Mutating a minibinder against centromere protein X

The target was centromere protein X from Microbotryum, possibly a single domain of it: MAIDSEHSPQFKEALIREIFLLQLSNKTKVNDASIALSSQYLRLLTTEAIHRAAEVAEKERALLSPEERRGPALLEVSHLEKVLSGLLLDL

The starting binder was: SESIREDIKNMKELLKALAAEAGLSDDEVEFLKNAESMAKSAFRLLGKFFAAEKRGEERPEGFSKREEKIGRELLKNFKEKMKDVLS

Here is the predicted structure of the unmutated complex.
Amino acid sequence: MAIDSEHSPQFKEALIREIFLLQLSNKTKVNDASIALSSQYLRLLTTEAIHRAAEVAEKERALLSPEERRGPALLEVSHLEKVLSGLLLDL
Amino acid sequence: SESIREDIKNMKELLKALAAEAGLSDDEVEFLKNAESMAKSAFRLLGKFFAAEKRGEERPEGFSKREEKIGRELLKNFKEKMKDVLS
Repeated sequence: MAIDSEHSPQFKEALIREIFLLQLSNKTKVNDASIALSSQYLRLLTTEAIHRAAEVAEKERALLSPEERRGPALLEVSHLEKVLSGLLLDL
Repeated sequence: SESIREDIKNMKELLKALAAEAGLSDDEVEFLKNAESMAKSAFRLLGKFFAAEKRGEERPEGFSKREEKIGRELLKNFKEKMKDVLS
């Protein structure tokens, strides 16, 4: 259980490069230091997005009847969707 | 989550401090713009893929093959991270 509890997957550098290619036009160079820092930045932002989404999921769970509140809140894709716009504004 | 929010703020302030120290090259300024733009692009794409999954679509309409590959990998990484963060 705990073996991977502190291990956070790094985004692959190839994925980060592909995302840059979607954004960048023809003349912008992206060096390796930019890729590494961007990977770390995206990892931090992803973790914050998950925590914000968990807060939304718990808020919604608290509105359920006692019979419907079984176990901890389940974090779903819809919860992340609700927090993404606010996260992007905070960038 | 509070320590993570602080880490994000510290990273943003590091980026701003690098930009504010006179003598940054054009490449260094572009690096700061690229990192922020990359993050916004990634989250916009992730949001579109989340919306498509919510509608039950395996192949979301309106995405190029490259965007689909990126969006699927982003969604996979987010689901894995959610399990790690909340377990």

All structures here were modelled, and every effect on binding was computed rather than measured.

Round 1. K40F+N77A+F78H+V85S altered binder helices 3 and 4. Lys40 had rested against target Leu88 and Leu91, Asn77 against target Phe11, Phe78 against target Thr46 and Leu80, and Val85 against target Ile50. Predicted binding was far weaker, and the starting design remained the incumbent. The variant could not be placed reliably on the target. Making Phe78 and Val85 more polar may have spoiled a hydrophobic face, though no mutation could be blamed individually.

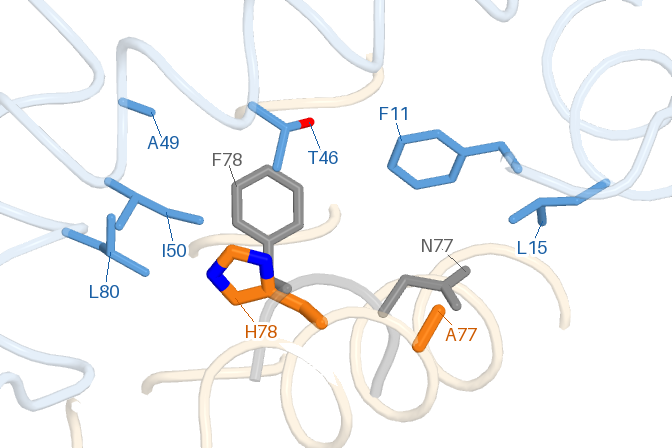
F78H and N77A, overlaid on the starting pose near target Phe11, Thr46 and Leu80, with old side chains gray, new ones orange and target residues blue. In every panel, a dashed line is a polar contact in that particular model; the text counts only contacts that most of the models share.

Round 2. A35Y+L45W+K81Y+M82R involved the same helices. Ala35 had grazed target Ser38 and Tyr41, and Leu45 target Leu22. Lys81 had touched target Thr46 and Ile50, close to the like charge of Arg43, while Met82 lay against target Ile50 and Leu75. The variant underperformed in silico and was dropped. No trustworthy pose emerged, so crowding by the new rings and a charge placed among hydrophobic residues were only possible explanations.

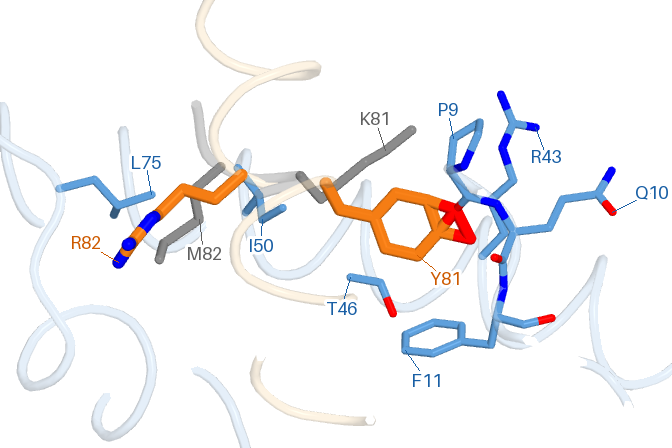
K81Y and M82R with target Phe11, Arg43, Ile50 and Leu75.

Round 3. S37N replaced a helix 3 serine that only brushed target Gln23. Predicted binding was essentially unchanged, and the incumbent stayed. Asn37 brushed the same residue, while binder Lys12 lost a hydrogen bond to the backbone of target Leu91. Exchanging small polar side chains at so marginal a contact apparently mattered little.

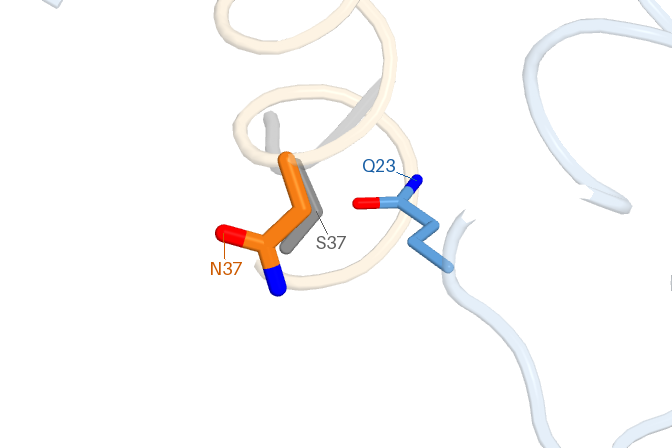
S37N beside target Gln23.

Round 4. E30F put an aromatic ring on helix 2, where the glutamate had made no lasting contact with the target. The mutation was computed to be neutral and was not kept. Phe30 did reach target Leu24, but a hydrophobic contact at the rim may bury too little surface to matter.

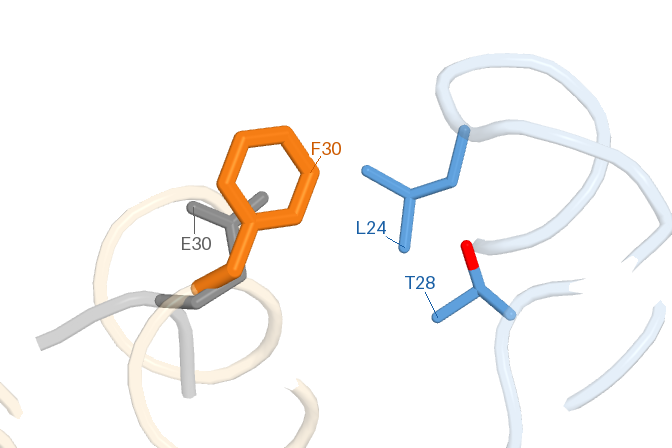
E30F near target Leu24 and Thr28.

Round 5. K40E reversed the charge of the helix 3 lysine lying against target Leu88 and Leu91. Predicted binding was stronger, and this variant became the incumbent. Glu40 retained Leu88, while target Leu91 now met binder Ile8. Binder Met11 gained target Gln40, binder Phe43 gained target Ala49, and binder Lys81 no longer sat close to target Arg43. Since Glu40 formed no salt bridge, the benefit probably came from a better overall seating.

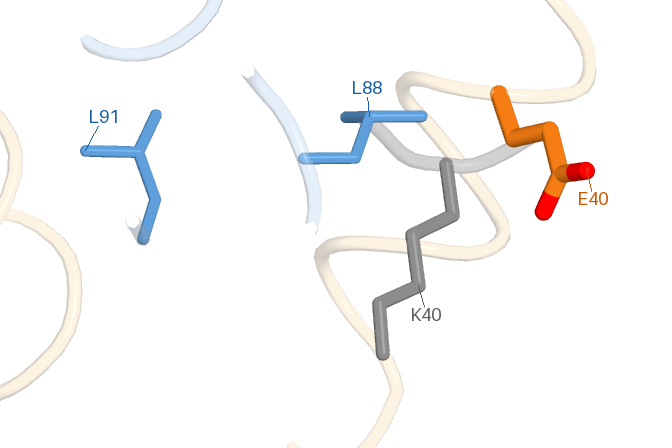
K40E with target Leu88 and Leu91.

Round 6. A35G removed the helix 3 methyl group that now touched target Tyr41. This was computed to be highly unfavorable and was rejected. The complex had no dependable pose. Glycine offers no side chain to an aromatic ring and tends to destabilize helices, and either effect could have contributed.

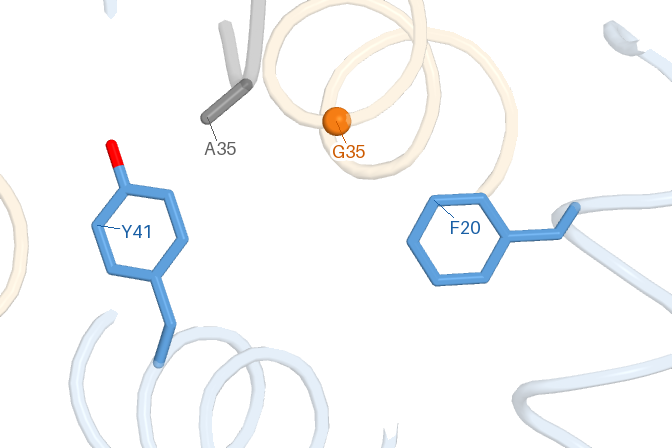
A35G near target Phe20 and Tyr41.

Round 7. M82W enlarged the helix 4 residue that lay against target Ile50 and Leu75. The result was a poorer predicted binder, so Met82 stayed. Trp82 kept Ile50 but left Leu75 for target Pro9, Gln10, Phe11 and Thr46. Far away, binder Ile8 lost target Tyr41 and Leu91. The rigid indole probably could not fit where the flexible methionine had, and shifted the interface despite touching more of the target.

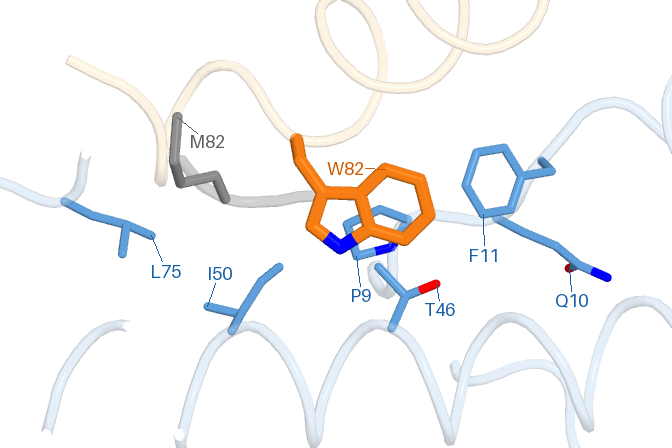
M82W among target Pro9, Phe11, Ile50 and Leu75.

Round 8. M11V shortened a helix 1 side chain that contacted target Leu37, Gln40 and Tyr41. It outperformed the incumbent in silico and replaced it. Val11 held the same partners, while binder Phe78 gained target Leu75 and binder Phe43 lost target Ala49. A compact valine may have filled the site with less flexibility to give up, although the contacts alone did not explain the gain.

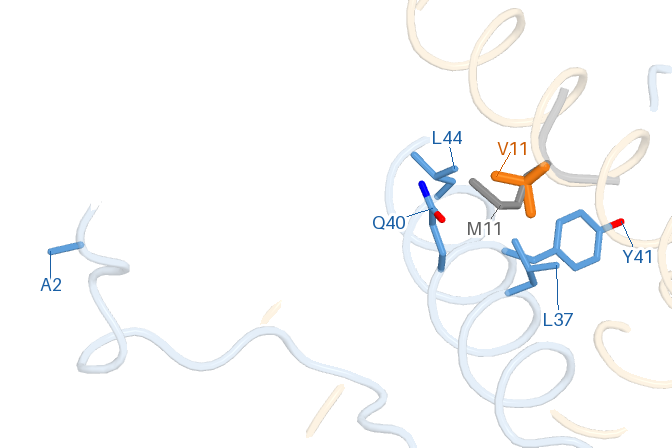
M11V with target Leu37, Gln40, Tyr41 and Leu44.

Round 9. R5Y+E40A+K69E+L74F spanned helices 1, 3 and 4. Arg5 had been near the like-charged target Arg52, Glu40 against target Leu88, Lys69 just within reach of target Glu18, and Leu74 against target Phe11 and Leu15. The set was expected to hurt binding badly and was discarded. Tyr5 met target Asp90 and Leu91, hydrogen bonding to the backbone of the former. Ala40 lost Leu88, Glu69 had no stable partner, and Phe74 traded Leu15 for target Ile19. Undoing the earlier Glu40 mutation and placing an acid near Glu18 were plausible costs, but neither was isolated.

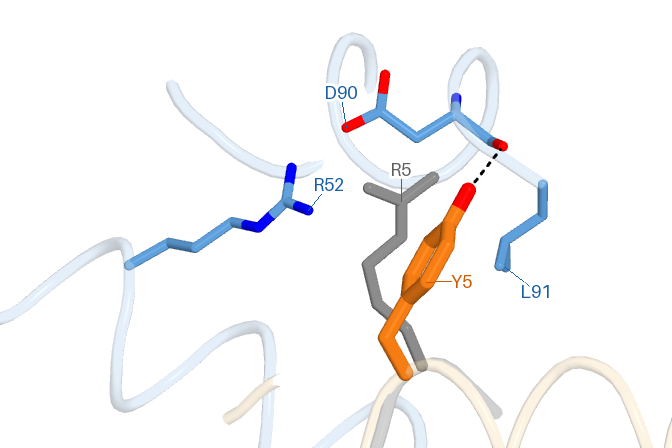
R5Y near target Arg52, Asp90 and Leu91.

Round 10. N77Q lengthened a helix 4 amide that touched target Gln10 and Phe11 and hydrogen bonded to the Phe11 backbone. Predicted binding weakened, and the incumbent stood. Gln77 moved its hydrogen bond to the backbone of target Lys12, while binder Glu80 lost target Gln10 and binder Phe78 lost target Leu75. With these neighbors, the longer reach seemed to disturb the surrounding fit.

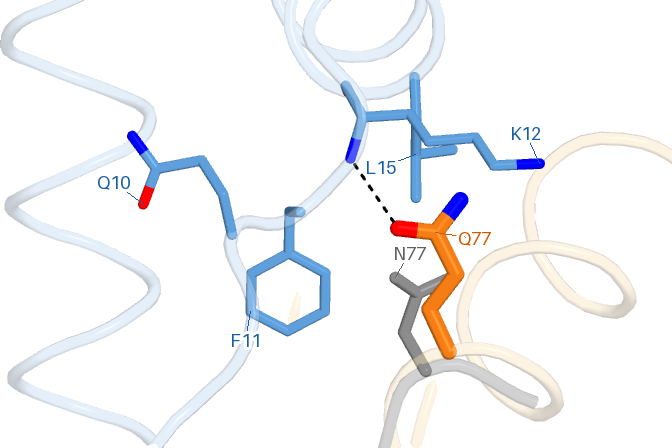
N77Q beside target Gln10, Phe11 and Lys12.

Round 11. E36F swapped a helix 3 glutamate touching target Leu88 for an aromatic residue. The variant was a much poorer predicted binder and was set aside. Its placement on the target was too uncertain to read contacts from. Phenylalanine might seem a natural partner for leucine, but the ring may have lacked room.

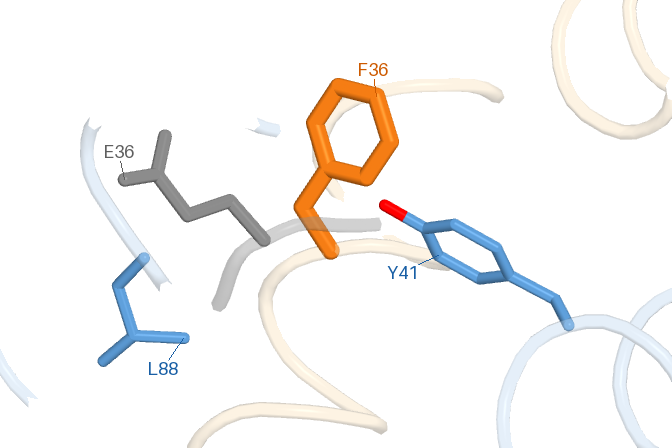
E36F near target Tyr41 and Leu88.

Round 12. L32A trimmed a helix 2 leucine that rested against target Ser34. It performed about as well as the incumbent in silico and was not adopted. Ala32 had no persistent target contact, while binder Met38 picked up target Ser38. A leucine against a small polar residue had probably contributed little.

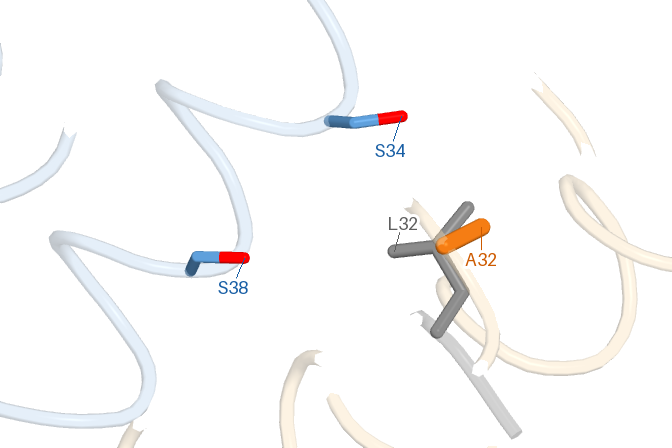
L32A near target Ser34 and Ser38.

Round 13. L14F exchanged an aliphatic side chain for an aromatic one on helix 1, opposite target Leu37. Predicted binding fell sharply, so Leu14 was retained. Phe14 still touched Leu37, but binder Val11 lost that contact, and binder Ile8 and Lys12 both lost target Tyr41. The ring likely wedged helix 1 away from the target.

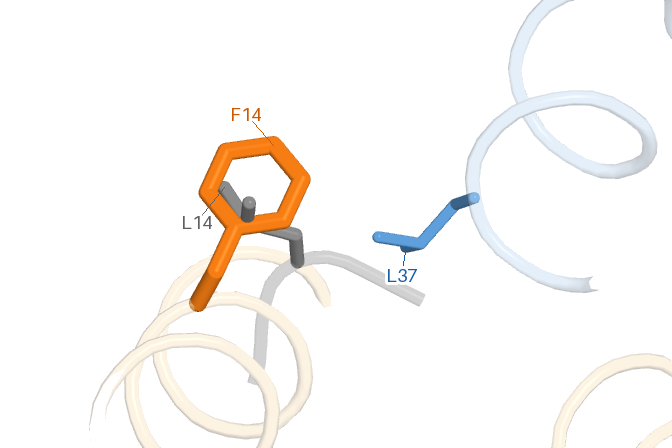
L14F against target Leu37.

Round 14. I8Y changed the helix 1 isoleucine nestled among target Tyr41, Leu44, Leu45 and Leu91. The mutation was computed to be strongly unfavorable and was not carried forward. Tyr8 kept only Leu45 and Leu91, and binder Val11 and Leu14 both lost target Leu37. A new hydrogen bond from binder Lys12 to the backbone of target Asp90 did not compensate. As in the previous round, a ring appeared too bulky for this closely fitted face.

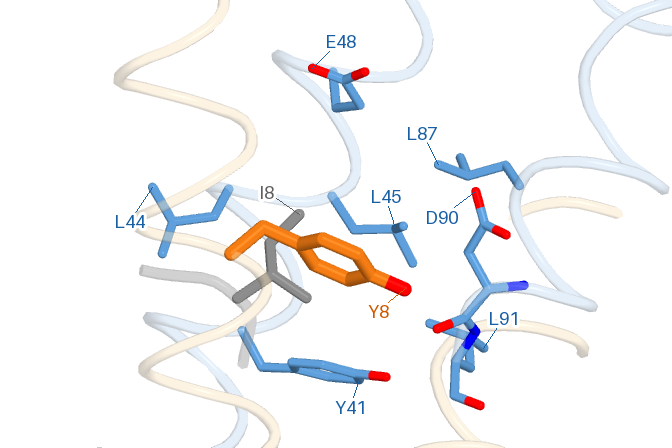
I8Y among target Tyr41, Leu44, Leu45 and Leu91.

Round 15. D27E+G47M+N77Q+K81I covered helices 2, 3 and 4. Asp27 had touched target Leu24 and hydrogen bonded to target Thr28, and Gly47 had scarcely reached target Val77. Asn77 had engaged target Gln10 and Phe11, and Lys81 target Gln10, Thr46 and Ile50. Together they gave a better predicted binder, and all four entered the incumbent. Glu27 only skimmed Thr28, but Met47 spread across target Val77, Leu80 and Glu81. Gln77 contacted target Phe11, Lys12 and Leu15, again bonding to the Lys12 backbone, and Ile81 met target Pro9, Gln10, Phe11 and Arg43. Added hydrophobic surface at 47 and 81 was a plausible but untested cause. Because N77Q alone had been unfavorable, its new neighbors either outweighed it or changed its effect.

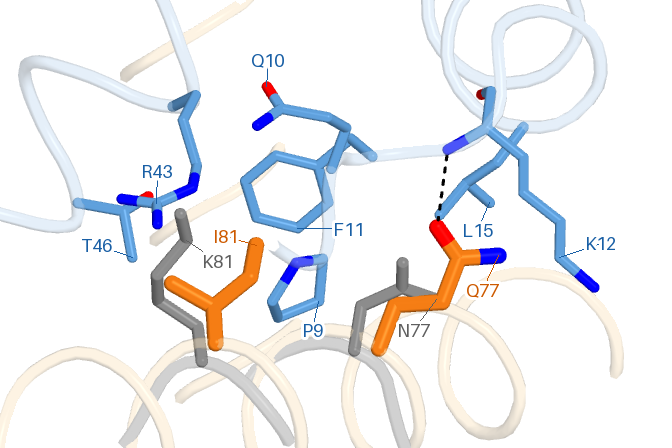
K81I and N77Q with target Pro9, Phe11, Lys12, Leu15 and Arg43.

Round 16. F31R put a charge on helix 2 where the phenylalanine had lain against target Phe20 and Leu24. It was expected to hurt binding, and Phe31 remained. Arg31 found no steady partner, and binder Ile8 and Val11 lost target Tyr41. The arginine presumably left a hydrophobic patch uncovered without supplying a salt bridge in return.

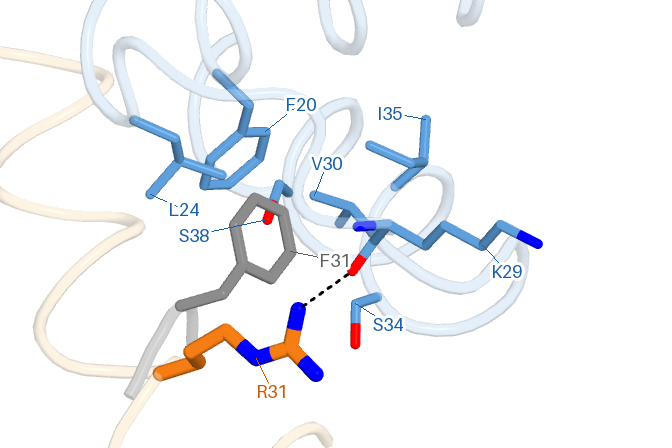
F31R near target Phe20, Leu24 and Ser34.

Round 17. F50M replaced the helix 3 ring in contact with target Val77 and Leu80. Predicted binding hardly moved, leaving the incumbent in place. Met50 kept both partners, with gains and losses elsewhere. This site seemed to accept a sizable hydrophobic side chain whether or not it was aromatic.

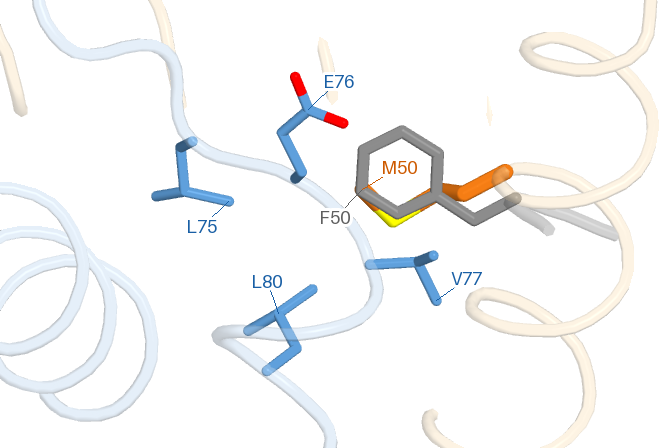
F50M with target Val77 and Leu80.

Round 18. K54A removed a helix 3 lysine that formed a salt bridge with target Glu76. The computed effect was negligible, and the mutation was not retained. Ala54 lost the bridge and only grazed target Val77. An ion pair exposed to water often contributes little, which may have been the case here.

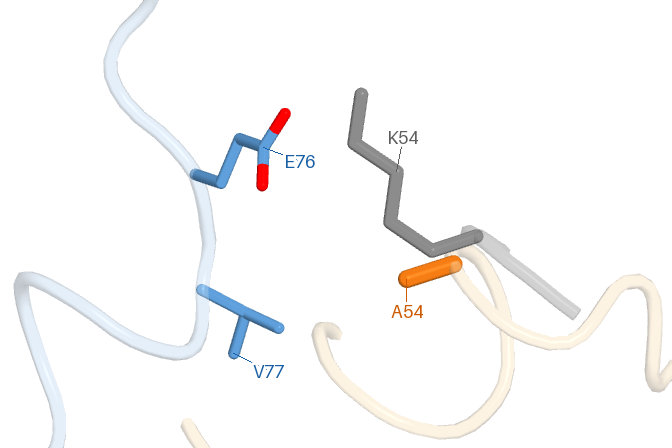
K54A near target Glu76 and Val77.

Round 19. A35I enlarged the helix 3 alanine that touched target Tyr41. The mutation was computed to be favorable, and the variant took over as incumbent. Ile35 kept Tyr41 as its partner, and binder Glu27 gained target Leu24. Isoleucine probably covered the ring more fully than alanine, consistent with the large predicted loss for glycine. Tyrosine had appeared here only within an unfavorable set, so the upper size limit stayed unknown.

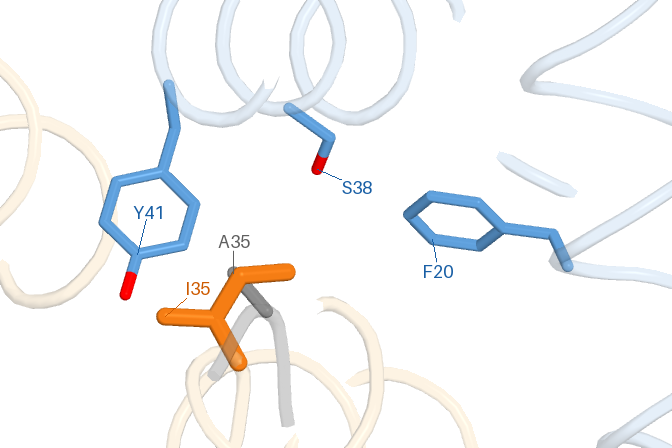
A35I near target Phe20, Ser38 and Tyr41.

The best design came from round 19 and carried M11V+D27E+A35I+K40E+G47M+N77Q+K81I. Its predicted binding was far stronger than that of the starting design, and its interface was modelled with confidence. Its sequence was: SESIREDIKNVKELLKALAAEAGLSDEEVEFLKNIESMAESAFRLLMKFFAAEKRGEERPEGFSKREEKIGRELLKQFKEIMKDVLS

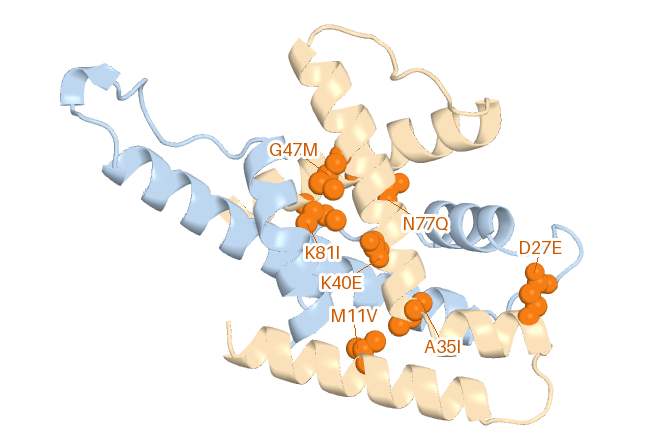
The whole final complex, with the target pale blue, the binder pale orange and side chains differing from the start as orange spheres.

The predictions favor a binder that covers the target's hydrophobic surfaces with well-fitted side chains. Against target Leu37, Tyr41, Leu44 and Leu45, they favor aliphatic residues: binder Ile8, Val11, Leu14 and Ile35. Binder Phe31 suits target Phe20 and Leu24, and position 40 prefers glutamate to lysine beside target Leu88. Target Val77 and Leu80 accept phenylalanine or methionine at binder position 50. Binder Met47 and Ile81 add hydrophobic cover, though they were favored only as part of a set. Binder Phe43 against target Leu42, Leu45, Leu84 and Leu87, and binder Phe78 and Met82 against target Ile50, also carry the modelled interface, although Phe43 was never varied and Phe78 never alone.

The predictions disfavor aromatic rings at binder positions 8, 14 and 36, tryptophan at 82, glycine at 35, arginine at 31, and glutamine at 77 as a lone change. They are largely indifferent to the changes tried at 30, 32, 37 and 54. On this target, they reward preserving the fit of neighboring residues more than adding bulk or contacts at any one position.